Changing a minibinder against a kynurenine formamidase

An arginine stands out among the mostly hydrophobic strand residues at this site on kynurenine formamidase from Lachnospiraceae. Facing it is a helical minibinder of 93 residues. All structures and outcomes below are model predictions, and none has been checked by experiment.

Target: MKLYDISGEQFSAMDAPRHLMTEEGTAQTTLDRSLGICQVAELEGKVTREVLEEVMEEDCERLLIRGDAQITRDGADYLAEKKLVLLGVEQETVGNETSGNDVHQQLLKKGTVIVENLNLEKVTSGHYFLVAAPVKKKHQYGGPIRAVLIEN

Starting binder: MSIEEAERRLRRLFAKLDPKKRIKVLMLLIYYALLIDDDLFESYLEKIDDAEEEDFEEVFEEVVEELAEELEDSEDAEEMIDEVMEKVERLLS

This is the structural model for those sequences.
Amino acid sequence: MKLYDISGEQFSAMDAPRHLMTEEGTAQTTLDRSLGICQVAELEGKVTREVLEEVMEEDCERLLIRGDAQITRDGADYLAEKKLVLLGVEQETVGNETSGNDVHQQLLKKGTVIVENLNLEKVTSGHYFLVAAPVKKKHQYGGPIRAVLIEN
Amino acid sequence: MSIEEAERRLRRLFAKLDPKKRIKVLMLLIYYALLIDDDLFESYLEKIDDAEEEDFEEVFEEVVEELAEELEDSEDAEEMIDEVMEKVERLLS
């Protein structure tokens, strides 16, 4: 069994939709979304719909992107259509400077937890069990986190 | 449900699990320990990182005991216990 600390050197950060706690039928917490099987993919540059269709496995619910990647608007549309549970990136934001807020808000509105500033340099592409936990209870909807991967 | 009932159910479930499922349940419980105290999270991560499969039961008992102690003083104990048990069952389904 092998553990990988994927927290950034200063810290990784999480942003989670608050409305998940008030959605009909289920009191879903950030835990449901930030703890479970994930797929790690190595990608560089623009992450478009076509790229995601090729890389994501059919049952991928949580995606971590290793590399200097920028998710495009049509890529974010695809992730929302797939009802992605969690998206993690190594950069400070999931989009680019011009479209970053649109991509970030689109994913949050569809219930996707976003994790940023991950350190995946020691992690190869594949499947892992992810634990992304808030440093304190008050951070469960936004703030610094600890993140680890357990080899599956 | 009561703390004592939850502990009995968790022990029963844990005893039947293979090692990969045991580690998933342990990490779920440790996630809840982090919500109480982040020093507990670091301590238990180190124990799991060093643990062999035969050590998982000992780590499990330590985590369950710590959570039970923290929850006995909590106004929200029954609600958190119900949530934990629901999440464990979903994780294993």

Binder helix 2 lies across the target's F129, V131, A133, P134 and I150, while helix 3 meets the arginine, R146, and helix 5 pairs with the target's D32. Each trial changes binder residues in the baseline, the best design so far.

1. L45->I changes a helix 3 leucine that rests against the target's V148. The change is predicted to be neutral, and the baseline stays. Isoleucine leaves V148 and only grazes target R146, which suggests that this position tolerates some reshaping of an aliphatic side chain.

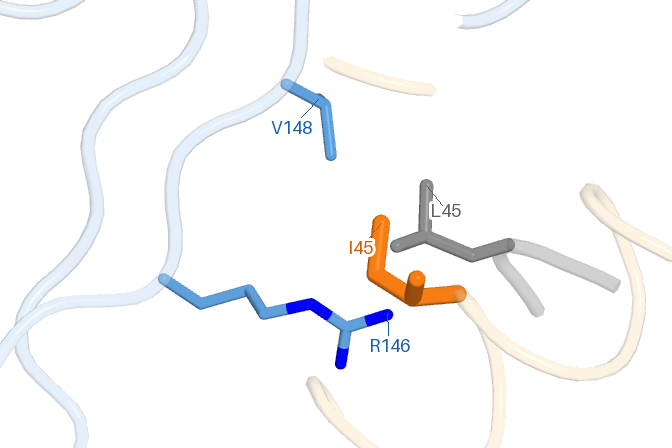
L45->I near target R146 and V148, with the old side chain gray, the new one orange and the target's residues blue. Only one of the repeated predictions is pictured each time, with dashes for its possible hydrogen bonds; only those that persist from model to model count as bonds in the text.

2. L34->A shortens a helix 2 side chain that lies on the target's A133 and P134. Computed binding goes up, and this becomes the baseline. A34 forms a backbone hydrogen bond with target K136, while binder D38 gains a salt bridge to R146 and binder F41 reaches V148. The smaller residue probably lets the helices settle closer.

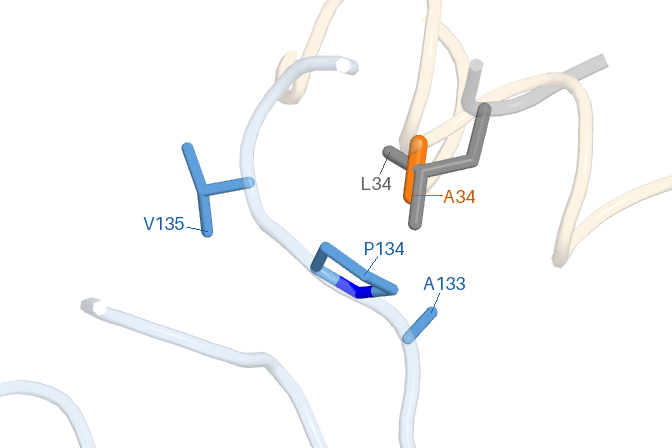
L34->A beside target A133, P134 and V135.

3. L28->K replaces a helix 2 leucine that touches the target's L31 and L35. The variant is predicted to bind far worse and is dropped. The model cannot place it reliably on the target, plausibly because a charge between leucines gives up water without finding a partner.

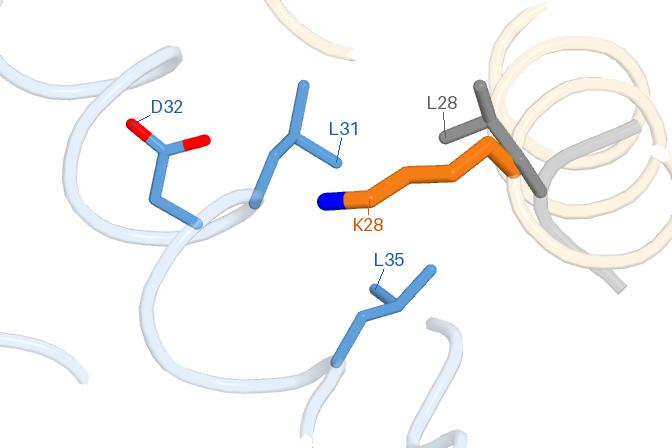
L28->K with target L31, D32 and L35.

4. L35->E/E42->M alters both main helices. Binder L35 contacts target P134 and hydrogen-bonds to K137 through the backbone, while E42 forms a salt bridge with R146. The pair scores below the baseline and is discarded. E35 hardly reaches K137, M42 leans on R146 without pairing charges, and A34 loses its hydrogen bond. Either change could be responsible.

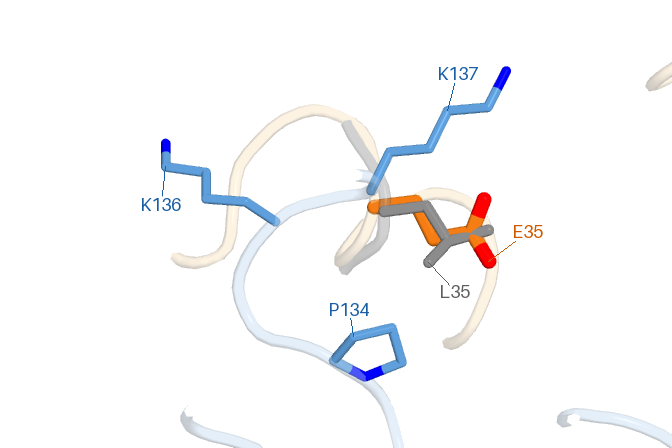
L35->E near target P134, K136 and K137.

5. K24->Y changes a helix 2 lysine lying against the target's F129. The calculation favors it, and it is carried forward. Tyrosine keeps the F129 contact and adds a hydrogen bond to the target's terminal N152. A side chain that offers both a packing surface and a far-reaching polar tip seems to suit this edge.

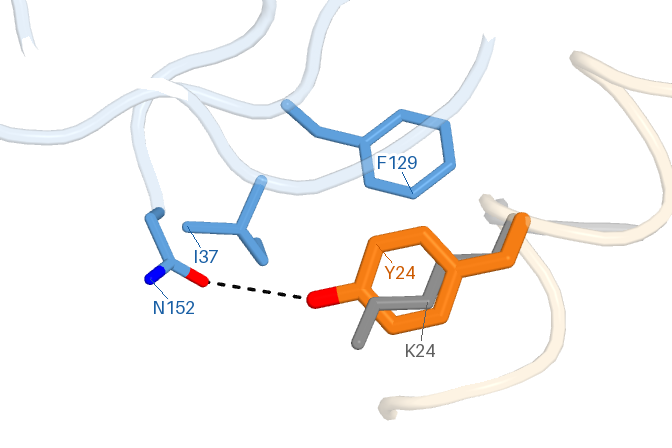
K24->Y with target I37, F129 and N152.

6. A34->G/L35->I changes neighbors whose backbones bond to target K136 and K137, with binder L35 also resting on P134 and K137. The pair is predicted to be strongly deleterious and is rejected. No reliable binding arrangement emerges. Flexible glycine and β-branched isoleucine both favor helices less than the residues they replace, so the end of helix 2 may lose its shape.

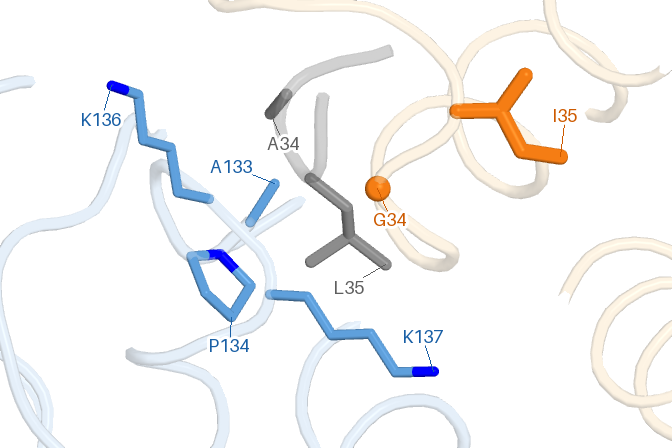
A34->G/L35->I, with the variant laid onto the earlier design's pose, near target A133, P134, K136 and K137.

7. Y24->R replaces the tyrosine that contacts target F129 and hydrogen-bonds to N152. Computed binding is about the same, so the baseline keeps tyrosine. Arginine makes both interactions too, although packing shifts around binder Y31 and F41. Reach and hydrogen bonding appear to matter more here than an aromatic ring.

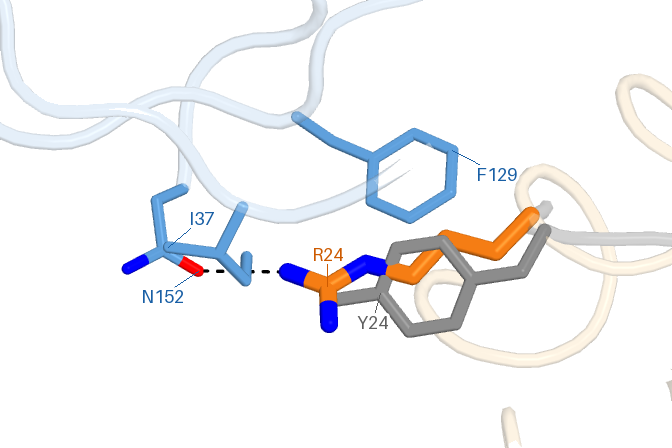
Y24->R with target I37, F129 and N152.

8. I23->V trims a helix 2 residue that sits against the target's M1 and I150. The variant is predicted to bind worse and is set aside. Valine retains both partners, but binder F56 loses M1. The missing methylene probably leaves this hydrophobic corner less well filled.

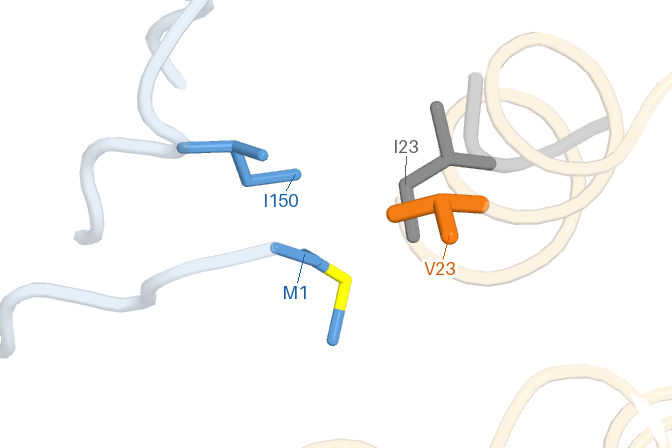
I23->V beside target M1 and I150.

9. K87->E reverses the charge of a helix 5 residue that touches target L31 and forms a salt bridge with D32. The calculation disfavors the change, and lysine stays. Glutamate still touches L31 but puts a negative charge next to D32, so repulsion likely replaces attraction.

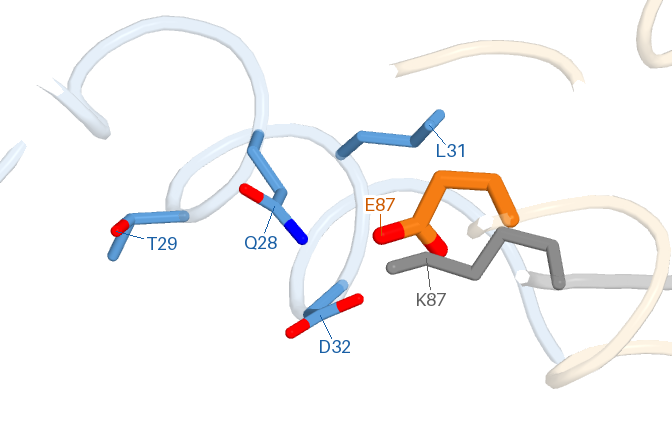
K87->E with target Q28, T29, L31 and D32.

10. I36->E/D76->Q changes a helix 2 residue that just brushes target K136 and a helix 5 residue paired with K137. Computed binding goes down, and neither change is kept. E36 remains marginal, Q76 finds no lasting partner, and binder Y32 loses target L31. The lost salt bridge may contribute, as may disturbed packing around position 36.

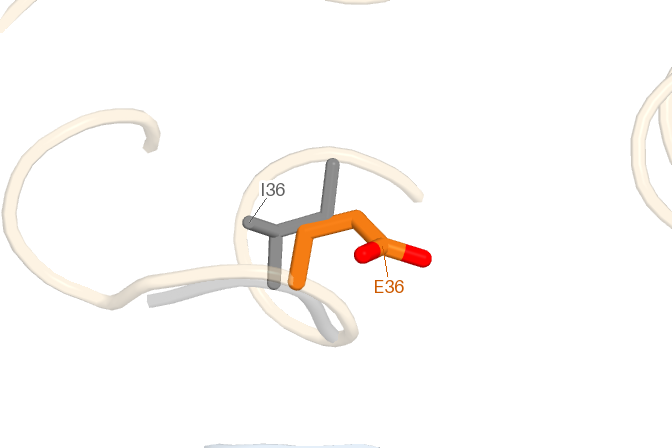
I36->E, with no target residue close enough to be drawn.

11. M27->R/E42->V replaces a helix 2 methionine spanning target F129, V131 and I150, and the glutamate that pairs with R146 but lies near the target's D5. This variant scores below the baseline and is dropped. R27 misses V131, V42 scarcely meets R146, and binder Y24 loses its hydrogen bond. New backbone bonds to target M1 apparently cannot offset a charge on the hydrophobic patch, the lost salt bridge, or both.

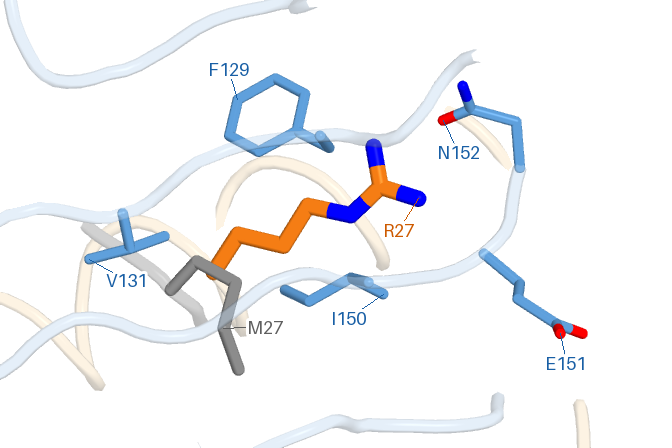
M27->R with target F129, V131, I150 and N152.

12. M27->I/L45->F changes the same methionine and the leucine on target V148. The combination is predicted to be deleterious, leaving the baseline in place. I27 trades F129 for target L3, F45 adds L3 and D5, and binder L28 and D49 lose contacts. The contacts give no clear explanation, though the new shapes may fit less well.

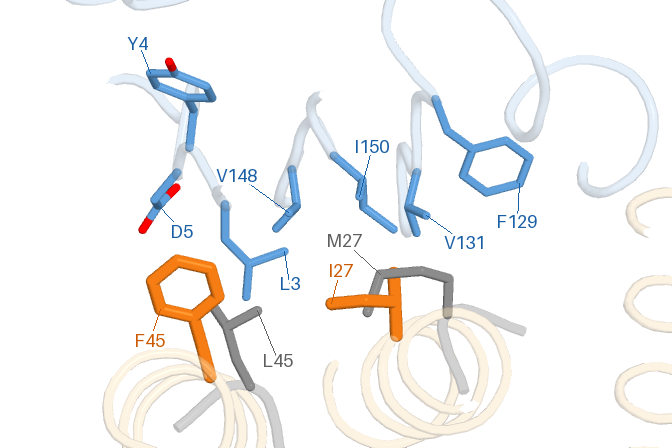
M27->I/L45->F with target L3, D5, F129, V131, V148 and I150.

13. M27->K/Y31->F changes that methionine along with a central helix 2 tyrosine, which contacts target L31, L35 and V131 through P134. Computed binding falls sharply, and the pair is rejected. K27 misses V131, F31 misses target L35, and binder Y24 and A34 lose their hydrogen bonds. Charge at 27 is again a suspect, but the missing tyrosine hydroxyl could also matter.

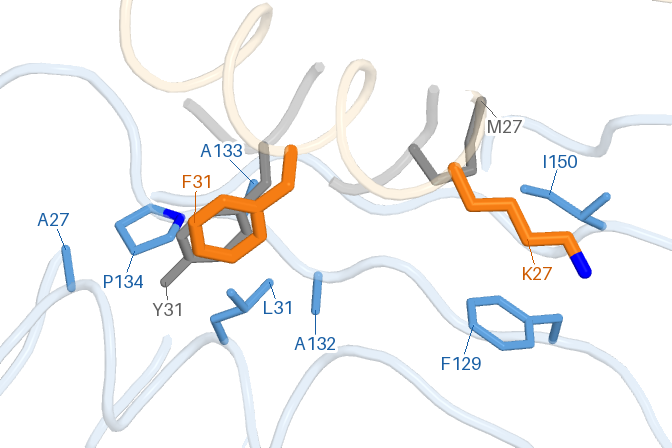
M27->K/Y31->F with target L31, F129, A132, A133, P134 and I150.

14. A34->D changes the alanine whose backbone bonds to target K136. The variant scores far below the baseline and is discarded. It has no dependable modelled position on the target. Despite nearby target lysines, a carboxylate is probably too crowded and poorly hydrated beside A133 and P134.

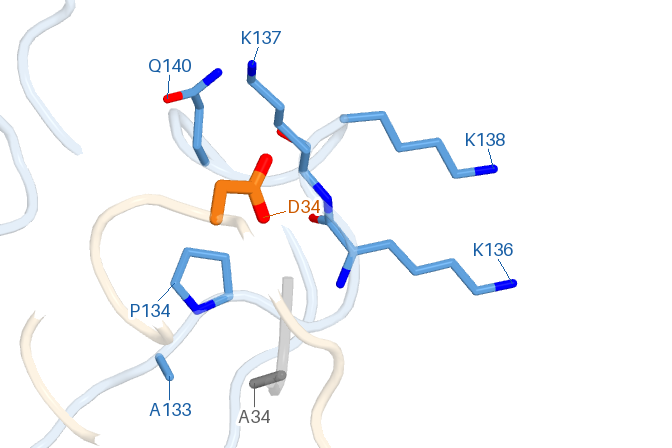
A34->D, with the variant laid onto the earlier design's pose, near target A133, P134, K136 and K137.

15. Y31->V/E83->L replaces the central tyrosine, with its broad hydrophobic footprint, and a helix 5 glutamate touching target L31. The pair is strongly disfavored by the calculation and is not kept. V31 reaches only target L35 and A133, while L83 shifts to Q28. Removing the ring probably leaves a gap, although the two changes are not separated.

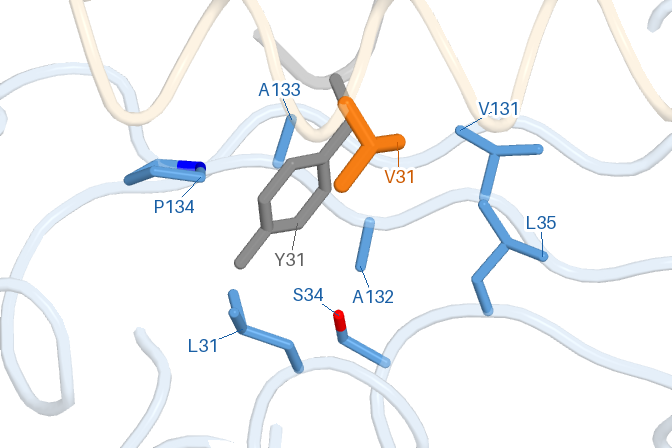
Y31->V with target L31, L35, V131, A132, A133 and P134.

16. D38->F/R90->K changes a helix 3 aspartate that touches target F11 and pairs with R146, and a helix 5 arginine paired with D32. The variant is predicted to bind better and becomes the baseline. F38 lies against target P134, V135 and R146, and K90 preserves the salt bridge. Binder Y31 and K20 gain hydrogen bonds to target S34 and N152, respectively, while A34 loses its own. The ring's packing may outweigh the lost charge pair, but neither change is tested alone.

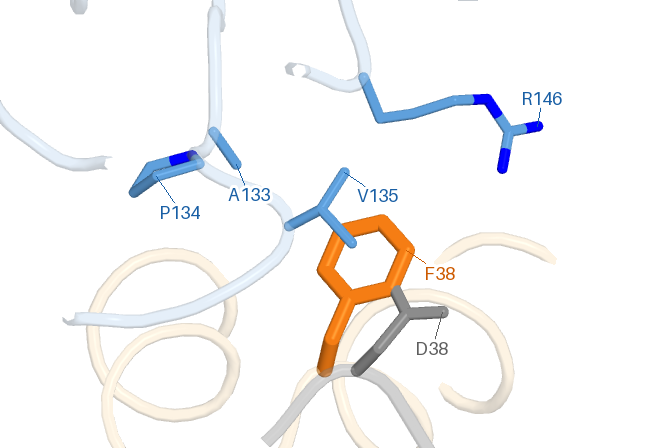
D38->F, with the old binder laid onto the new pose, near target A133, P134, V135 and R146.

The best design carries K24->Y/L34->A/D38->F/R90->K. It is predicted to bind far better than the starting design, and the model is confident in its interface.

Final binder: MSIEEAERRLRRLFAKLDPKKRIYVLMLLIYYAALIDFDLFESYLEKIDDAEEEDFEEVFEEVVEELAEELEDSEDAEEMIDEVMEKVEKLLS

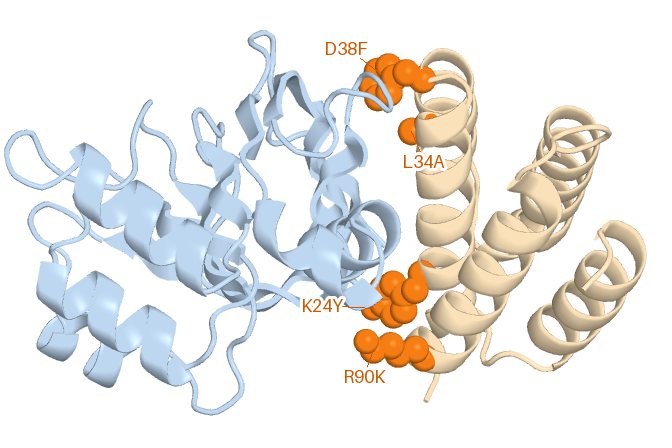
The final complex, with the target pale blue, the binder pale orange and the side chains that differ from the start as orange spheres.

Against this target, the predictions favor a hydrophobic center with polar partners at its edges. On binder helix 2, they favor isoleucine at 23 and methionine at 27 over the target's V131 and I150 region, leucine at 28, and tyrosine at 31 between target L31 and P134. The support for M27 and Y31 comes only from paired changes. Position 34 does best with alanine, while 24 takes tyrosine or arginine, either of which spans target F129 and N152.

Around target R146, the favored arrangement has binder F38 and F41 for packing and E42 for charge pairing, with leucine or isoleucine nearby at 45. Target D32 is best met by positive side chains at binder 87 and 90. The predictions argue against charge at 28 and probably 27, acid at 34 or 87, shrinking 23 or 31, and residues that may weaken the helix at 34 and 35.